The target was a rubrerythrin family protein from Bacteroidota.

Target sequence: MATGTKTRSNARSAQTEGLPNEKFQALFMAELKDIYWAEKHLYKFLQKIQKYISTHQLLMTVADHEAETAIHIERLEEVFALMDKKPSGQKCEAMAGLIHEAQDFIDDTDAMVRDAALIISLQKMEHYEIASYGSLRTLAAMMNKPRASDILGTTLLEEKDADSMLTNIAETSVNEEAVME

Starting binder: SEREELIERVDDVLEDFAEKLGDEESPESKRERRAFITIVKKVLAYLDDDEDIEEIVKAVKKALKKGSSYHEVRRQILYAAFKIEEEKDREKRR

Structure prediction before any mutation:
């Protein structure tokens, strides 16, 4: 049962308050608000850091992911609508902390190592998002919200792909340096 | 400028191709196309040579005619741009 539809919970009934499905819905909504805040702040961060990037490959990847993140925000707004809720964010302390640490790297490193430090920070952010979207997708399926689950799953795959691209850039730079020595 | 006009031709190629794909493009597909246009133009703006830009524009048109999704073509463009920049970096170091 990968979708969570037709679960034995039968939580769609008129008995909603205090039921396990209602507690799952509350958890889902809290995490949805969390990732919505996180995506909006990541979007602004991706815009801000481009002027500090030296490697064209990393710059192109960040610009691409900025555009993707705008789509992720729009998809989250569609998920809110599927839940009959207005989009709203709740401060994501995890993403706020990751952005803060990345800002410290920008302030504390020179251009020679700054790209490497940014890759570290960006991959941490991607792994946070991979965990968040994976959990949200599963919760949506368990709550018999298959359209919401599909939307969240699409973003999950894109976040995994972004992480893979960052790994490729990091490994390619290392390989080129080794060949030249 | 000639460079700016070359990059803007991406808009024409993509709008023409979207019309050929059909009037029933979903809201999600339209969002993907908008993001695709934005990122392709940003990527092209970072390339040094107009010949490289023109090569990428031709590859976009070819991939879309074959029915590749906007997402897949965007990935192909990024990797092609990576390869172009890697080759130029190697030449400068020699």
């Amino acid at each position: 049962m990968a979708t969570g539809t037709k679960t034995r919970s039968n939580a769609r009934s008129a008995q909603t308050e205090g039921l396990p499905n209602e507690k799952f819905q509350a958890l889902f909504m809290a995490e949805l608000k969390d990732i919505y805040w996180a995506e909006k702040h990541l979007y602004k961060f991706l815009q801000k850091i481009q002027k500090y990037i030296s490697t064209h490959q990393l710059l192109m990847t960040v610009a691409d992911h900025e555009a993707e993140t705008a789509i992720h925000i729009e998809r989250l707004e569609e998920v809110f609508a599927l839940m009959d809720k207005k989009p709203s964010g709740q401060k994501c302390e995890a993403m706020a902390g990751l952005i803060h640490e990345a800002q410290d790297f920008i302030d504390d490193t020179d251009a020679m190592v700054r790209d490497a430090a940014l890759i570290i920070s960006l991959q941490k952010m991607e792994h946070y998002e991979i965990a968040s979207y994976g959990s949200l997708r599963t919760l949506a399926a368990m709550m018999n919200k298959p359209r919401a689950s599909d939307i969240l799953g699409t973003t999950l795959l894109e976040e995994k792909d972004a992480d893979s691209m960052l790994t490729n850039i990091a490994e390619t730079s290392v390989n080129e340096e080794a060949v030249m020595e | 400028s000639e460079r700016e006009e070359l990059i803007e031709r991406v808009d024409d190629v993509l709008e023409d191709f979207a019309e050929k794909l059909g009037d029933e493009e979903s809201p999600e597909s339209k969002r993907e196309r908008r993001a695709f246009i934005t990122i392709v133009k940003k990527v092209l703006a970072y390339l040094d040579d107009d010949e490289d830009i023109e090569e990428i524009v031709k590859a976009v048109k070819k991939a879309l005619k074959k029915g590749s999704s906007y997402h897949e073509v965007r990935r192909q463009i990024l990797y092609a741009a990576f390869k172009i920049e890697e080759e130029k970096d190697r030449e400068k170091r020699r």

All structures and effects described here were predicted by a model, and none was tested experimentally.

The first candidate changed the binder's R to Q at position 34, K to R at 42, L to S at 78 and E to V at 86. These changes would probably have compromised binding severely. No reliable complex emerged. Losing R34's salt bridge to target E74, or L78's nonpolar contact with target M60 and M165, may have contributed.

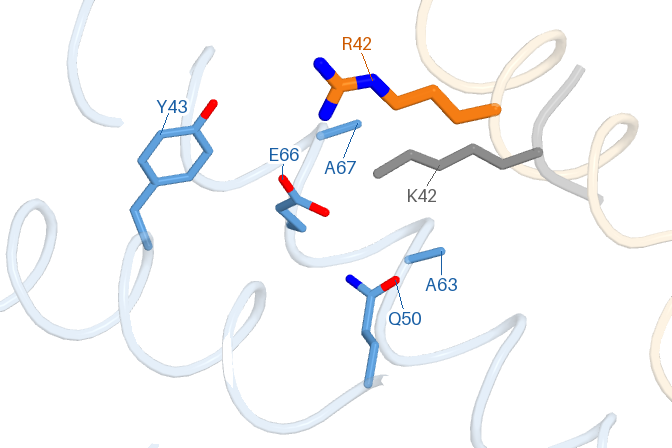
Binder K to R at 42 near target Q50, A63 and E66, with the old side chain gray, the new one orange and target residues blue. Dashes in these pictures mark polar contacts in a single prediction; some don't hold up in repeat predictions, and the text doesn't count them.

The next candidate combined V to F at 43, H to N at 71, L to K at 78 and E to H at 86. Its predicted effect on binding was strongly unfavorable. The binder could not be placed reliably. V43 and L78 had both rested against target M60, which perhaps tolerated the added bulk or charge poorly.

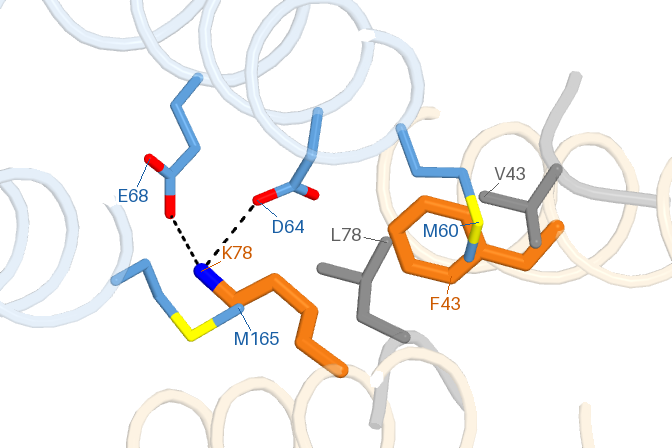
L to K at 78 and V to F at 43 near target M60, D64 and M165.

With R to W at 31 and H to K at 71, the binder likely ranked above the parent sequence. W31, in the second helix, traded salt bridges to target E74 and E78 for a broad ring contact with target I71, E74 and R75. In the fourth helix, where H71 had only grazed an acidic patch, K71 paired with target E158. Either could explain the gain, and both were carried forward.

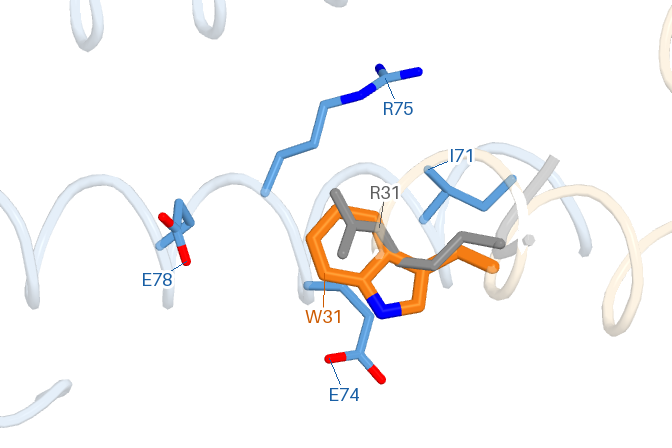
R to W at 31 near target I71, E74, R75 and E78.

The predicted effect of F to Y at 82 and E to S at 86 was neutral. Y82 kept the ring contact with target H56 and Q57 and added a hydrogen bond to the latter, while S86 removed a like charge near target E176. Neither apparent benefit showed in the outcome, and the parent sequence stayed.

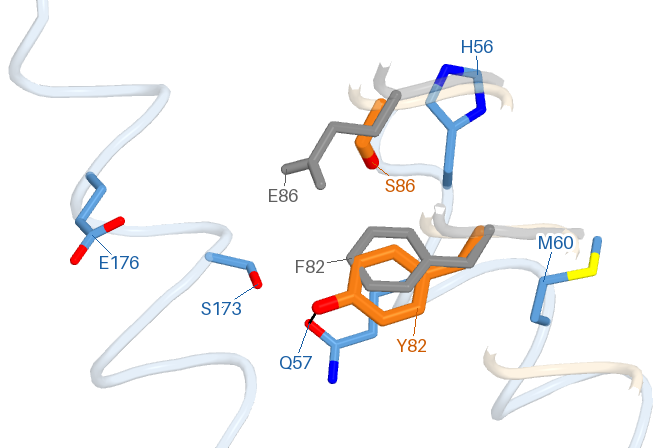
F to Y at 82 and E to S at 86 near target H56, Q57 and E176.

Relative to the parent sequence, E to A at 28 and E to L at 85 made a much poorer predicted binder. L85 still leaned on target H56, but A28 could not form the salt bridge to target R75, a plausible cause. Binder Y46 also shifted its hydrogen bond from target H56 to Q50.

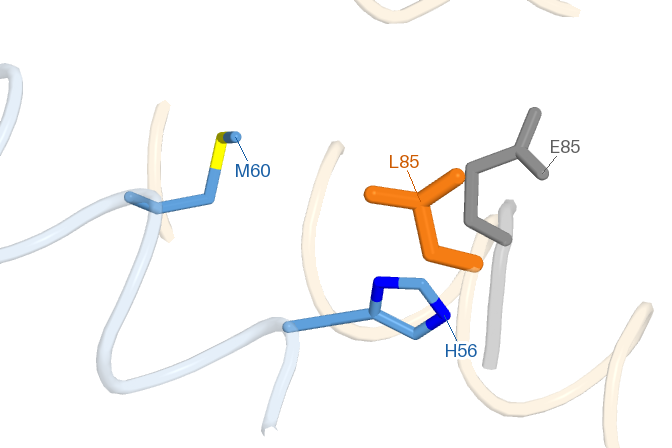
E to L at 85 near target H56 and M60.

Changing E to T at 28 and D to K at 89 would probably have weakened binding greatly. The bridge to target R75 disappeared again, as did D89's hydrogen bond to target H56. Binder R75 also lost its pairing with target D64 and E68.

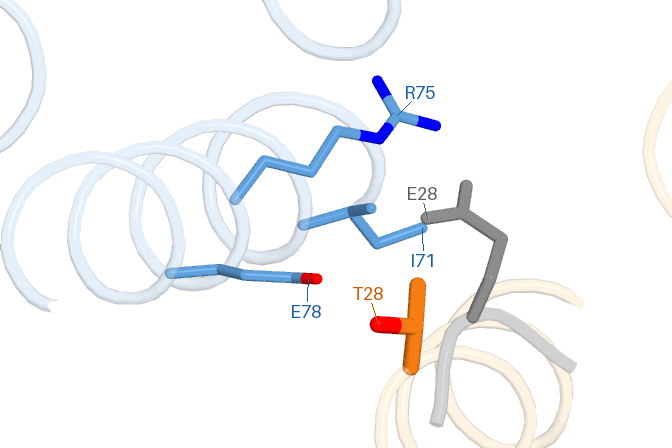
E to T at 28 near target I71, R75 and E78.

For E to R at 28 and K to E at 42, the computed effect was very unfavorable. No dependable binding arrangement was found. The original residues had paired with target R75 and E66 respectively, so both reversals probably turned attraction into repulsion.

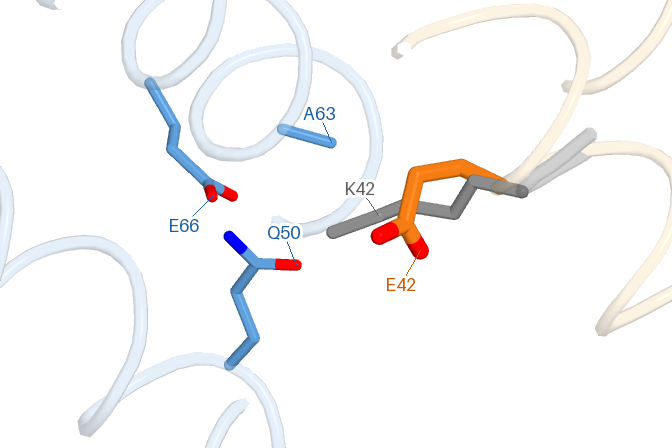
K to E at 42, overlaid on the parent sequence's pose, near target Q50, A63 and E66.

With E to R at 32, L to F at 78, A to E at 81 and F to W at 82, the binder likely fell far below the parent sequence. Its placement was uncertain. Larger side chains at 78, 81 and 82 may have crowded the surface around target H56 and M60.

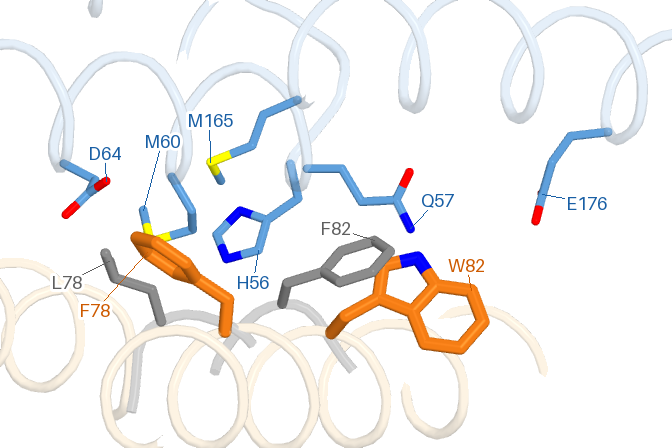
L to F at 78 and F to W at 82 near target H56, Q57, M60 and D64.

The modelled effect of L to V at 78 and A to S at 81 was positive. The shorter V78 retained contact with target D64 but left M60. Where A81 had only brushed that methionine, S81 hydrogen-bonded to target H56. Small side chains may have suited this stretch of the fourth helix, and both entered the parent sequence.

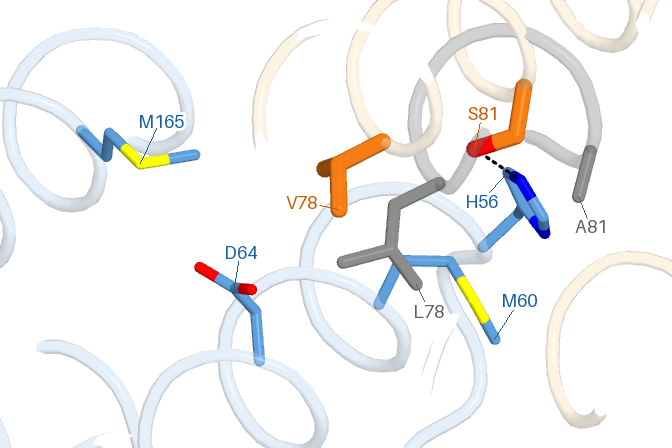
L to V at 78 and A to S at 81 near target H56, M60 and D64.

Compared with the parent sequence, V to L at 13 and Y to H at 46 gave a roughly equivalent predicted binder. Position 13 lay away from the target. H46 reached target L59 and M60, which Y46 was not then holding steadily, but binder S81 lost a backbone hydrogen bond to target H56. Neither change was kept.

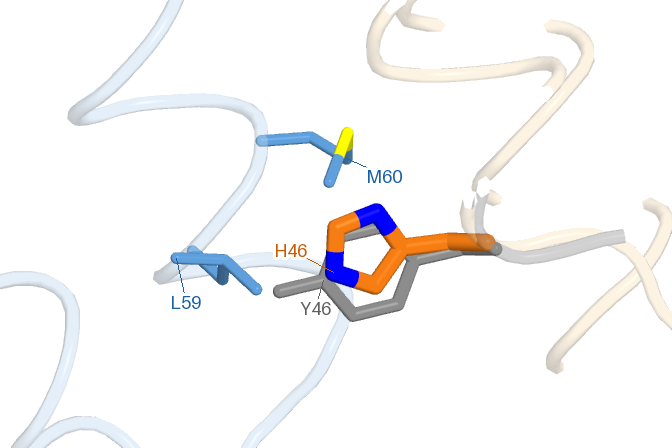
Y to H at 46 near target L59 and M60.

Had E to D at 28 and R to I at 74 been made, binding would probably have suffered badly. The model settled on no trustworthy complex. Isoleucine could not replace R74's salt bridges to target D64 and E68, and the shorter aspartate may have struggled to reach target R75.

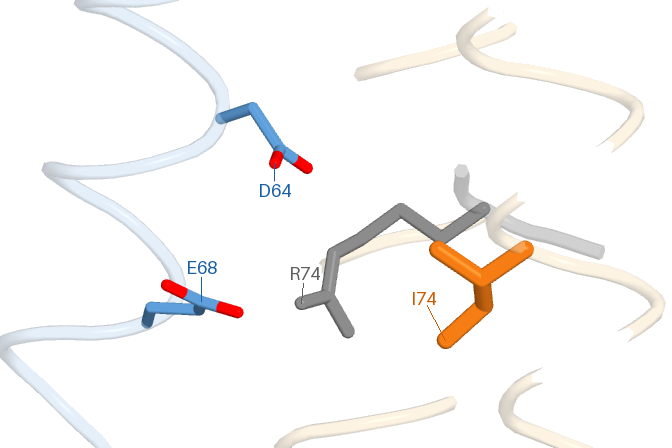
R to I at 74, overlaid on the parent sequence's pose, near target D64 and E68.

For V to I at 43, I to F at 56, K to P at 83 and E to A at 85, the predicted effect was favorable. I43 settled against target M60, which valine had only skimmed, and A85 preserved contact with target H56. Positions 56 and 83 made no lasting target contact. Binder K42 and V78 also met target M60, and binder Y79 met target M165, suggesting that better coverage of the methionines helped. All four changes were retained.

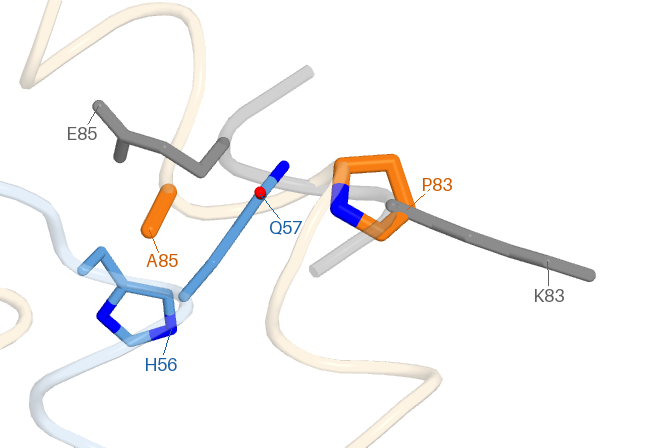
E to A at 85 and K to P at 83 near target H56 and Q57.

With R to E at 9, L to R at 21, E to Q at 32 and T to K at 38, the binder likely outranked the parent sequence. Positions 9 and 21 stayed off the interface. Q32 still lay against target I71, giving up a salt bridge to target R75 but shedding a like charge near target E158. K38 created a salt bridge to target E66 where threonine had no steady partner. A better match to the acidic surface may have helped, and this became the parent sequence.

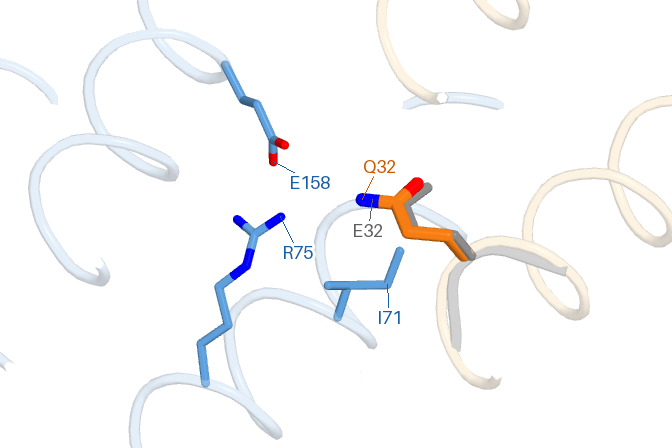
E to Q at 32 near target I71, R75 and E158.

The expected effect of V to K at 57, K to R at 71, Q to K at 76 and V to L at 78 was negative. Positions 57 and 76 had no steady target partners, and L78 kept valine's. K71 had by now bridged target D64, E68 and D161, whereas R71 kept only the bridge to D161, possibly explaining the decline.

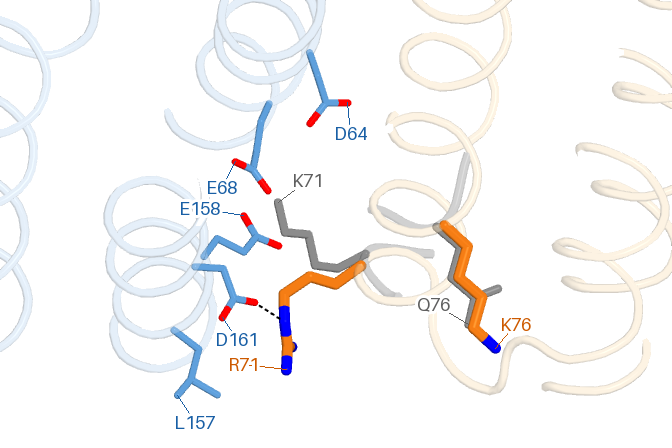
K to R at 71 and Q to K at 76 near target D64, E68, E158 and D161.

Against the parent sequence, I to Y at 43, Y to T at 46, K to Y at 71 and A to K at 85 made a far weaker predicted binder. Y43 left target M60, T46 lost the ring's hold on target H56, L59 and M60, and K85 scarcely reached target H56. Y71 offered a hydrogen bond to target D161 in place of lysine's salt bridges. Any of these losses could have mattered.

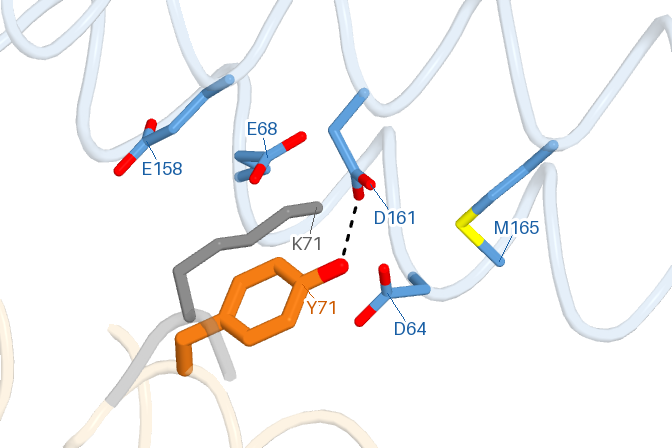
K to Y at 71 near target D64, E68 and D161.

Changing I to L at 43, Y to Q at 46, G to S at loop position 67 and K to R at 71 would probably have impaired binding. L43 still met target M60 and S67 stayed off the interface, but Q46 only grazed the patch that tyrosine had covered. R71 bridged target E68, E158 and D161 but not D64. Binder F82 and D89 also lost hydrogen bonds to target H56.

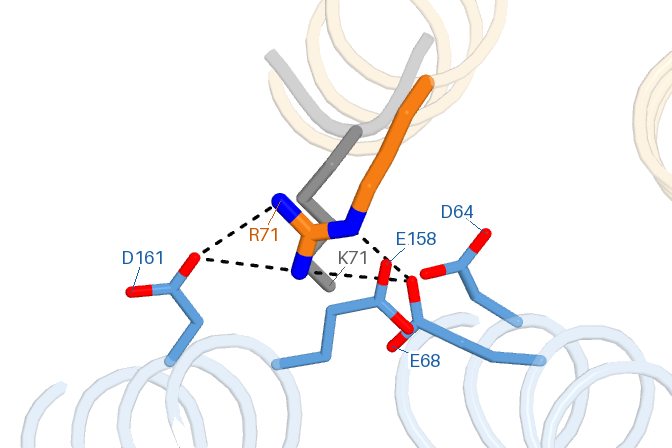
K to R at 71 near target D64, E68, E158 and D161.

The best design, predicted to bind far better than the start and with a confidently modelled interface, carried the changes retained at positions 31, 71, 78, 81, 43, 56, 83, 85, 9, 21, 32 and 38.

Final binder: SEREELIEEVDDVLEDFAEKRGDEESPESKWQRRAFIKIVKKILAYLDDDEDIEEFVKAVKKALKKGSSYKEVRRQIVYASFPIAEEKDREKRR

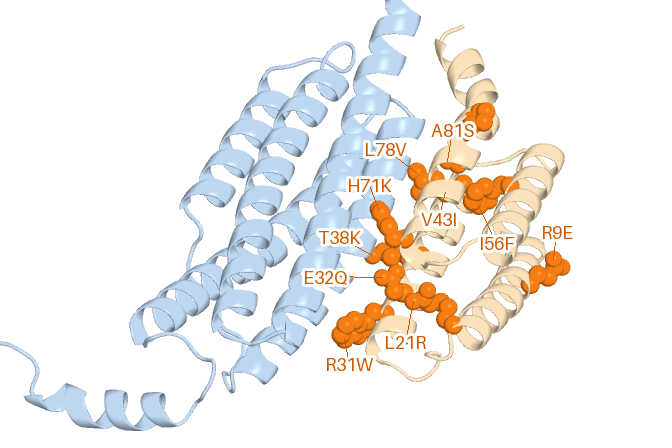
The final complex, with the target pale blue, the binder pale orange and side chains that differ from the start as orange spheres.

Because changes always came in groups, individual preferences remained inferences. The predictions favored a binder whose second and fourth helices covered target L59, M60 and M165 with nonpolar side chains: isoleucine at 43, a ring at 46 and a compact valine at 78. They favored positive charge at binder 71, 74 and 75, particularly lysine at 71, facing target D64, E68 and D161, and lysine at 38 facing target E66. At one end, binder W31 and Q32 lay against target I71 while binder E28 paired with target R75. At the other, target H56 was accommodated by small residues at binder 81 and 85, an aromatic at 82 and a hydrogen-bonding aspartate at 89.

The predictions argued against replacing binder E28, since every candidate that did so fared far worse. They also disfavored candidates with polar, charged or aromatic residues at 78, aromatics at 43, an acid at 42, or no positive charge at 74.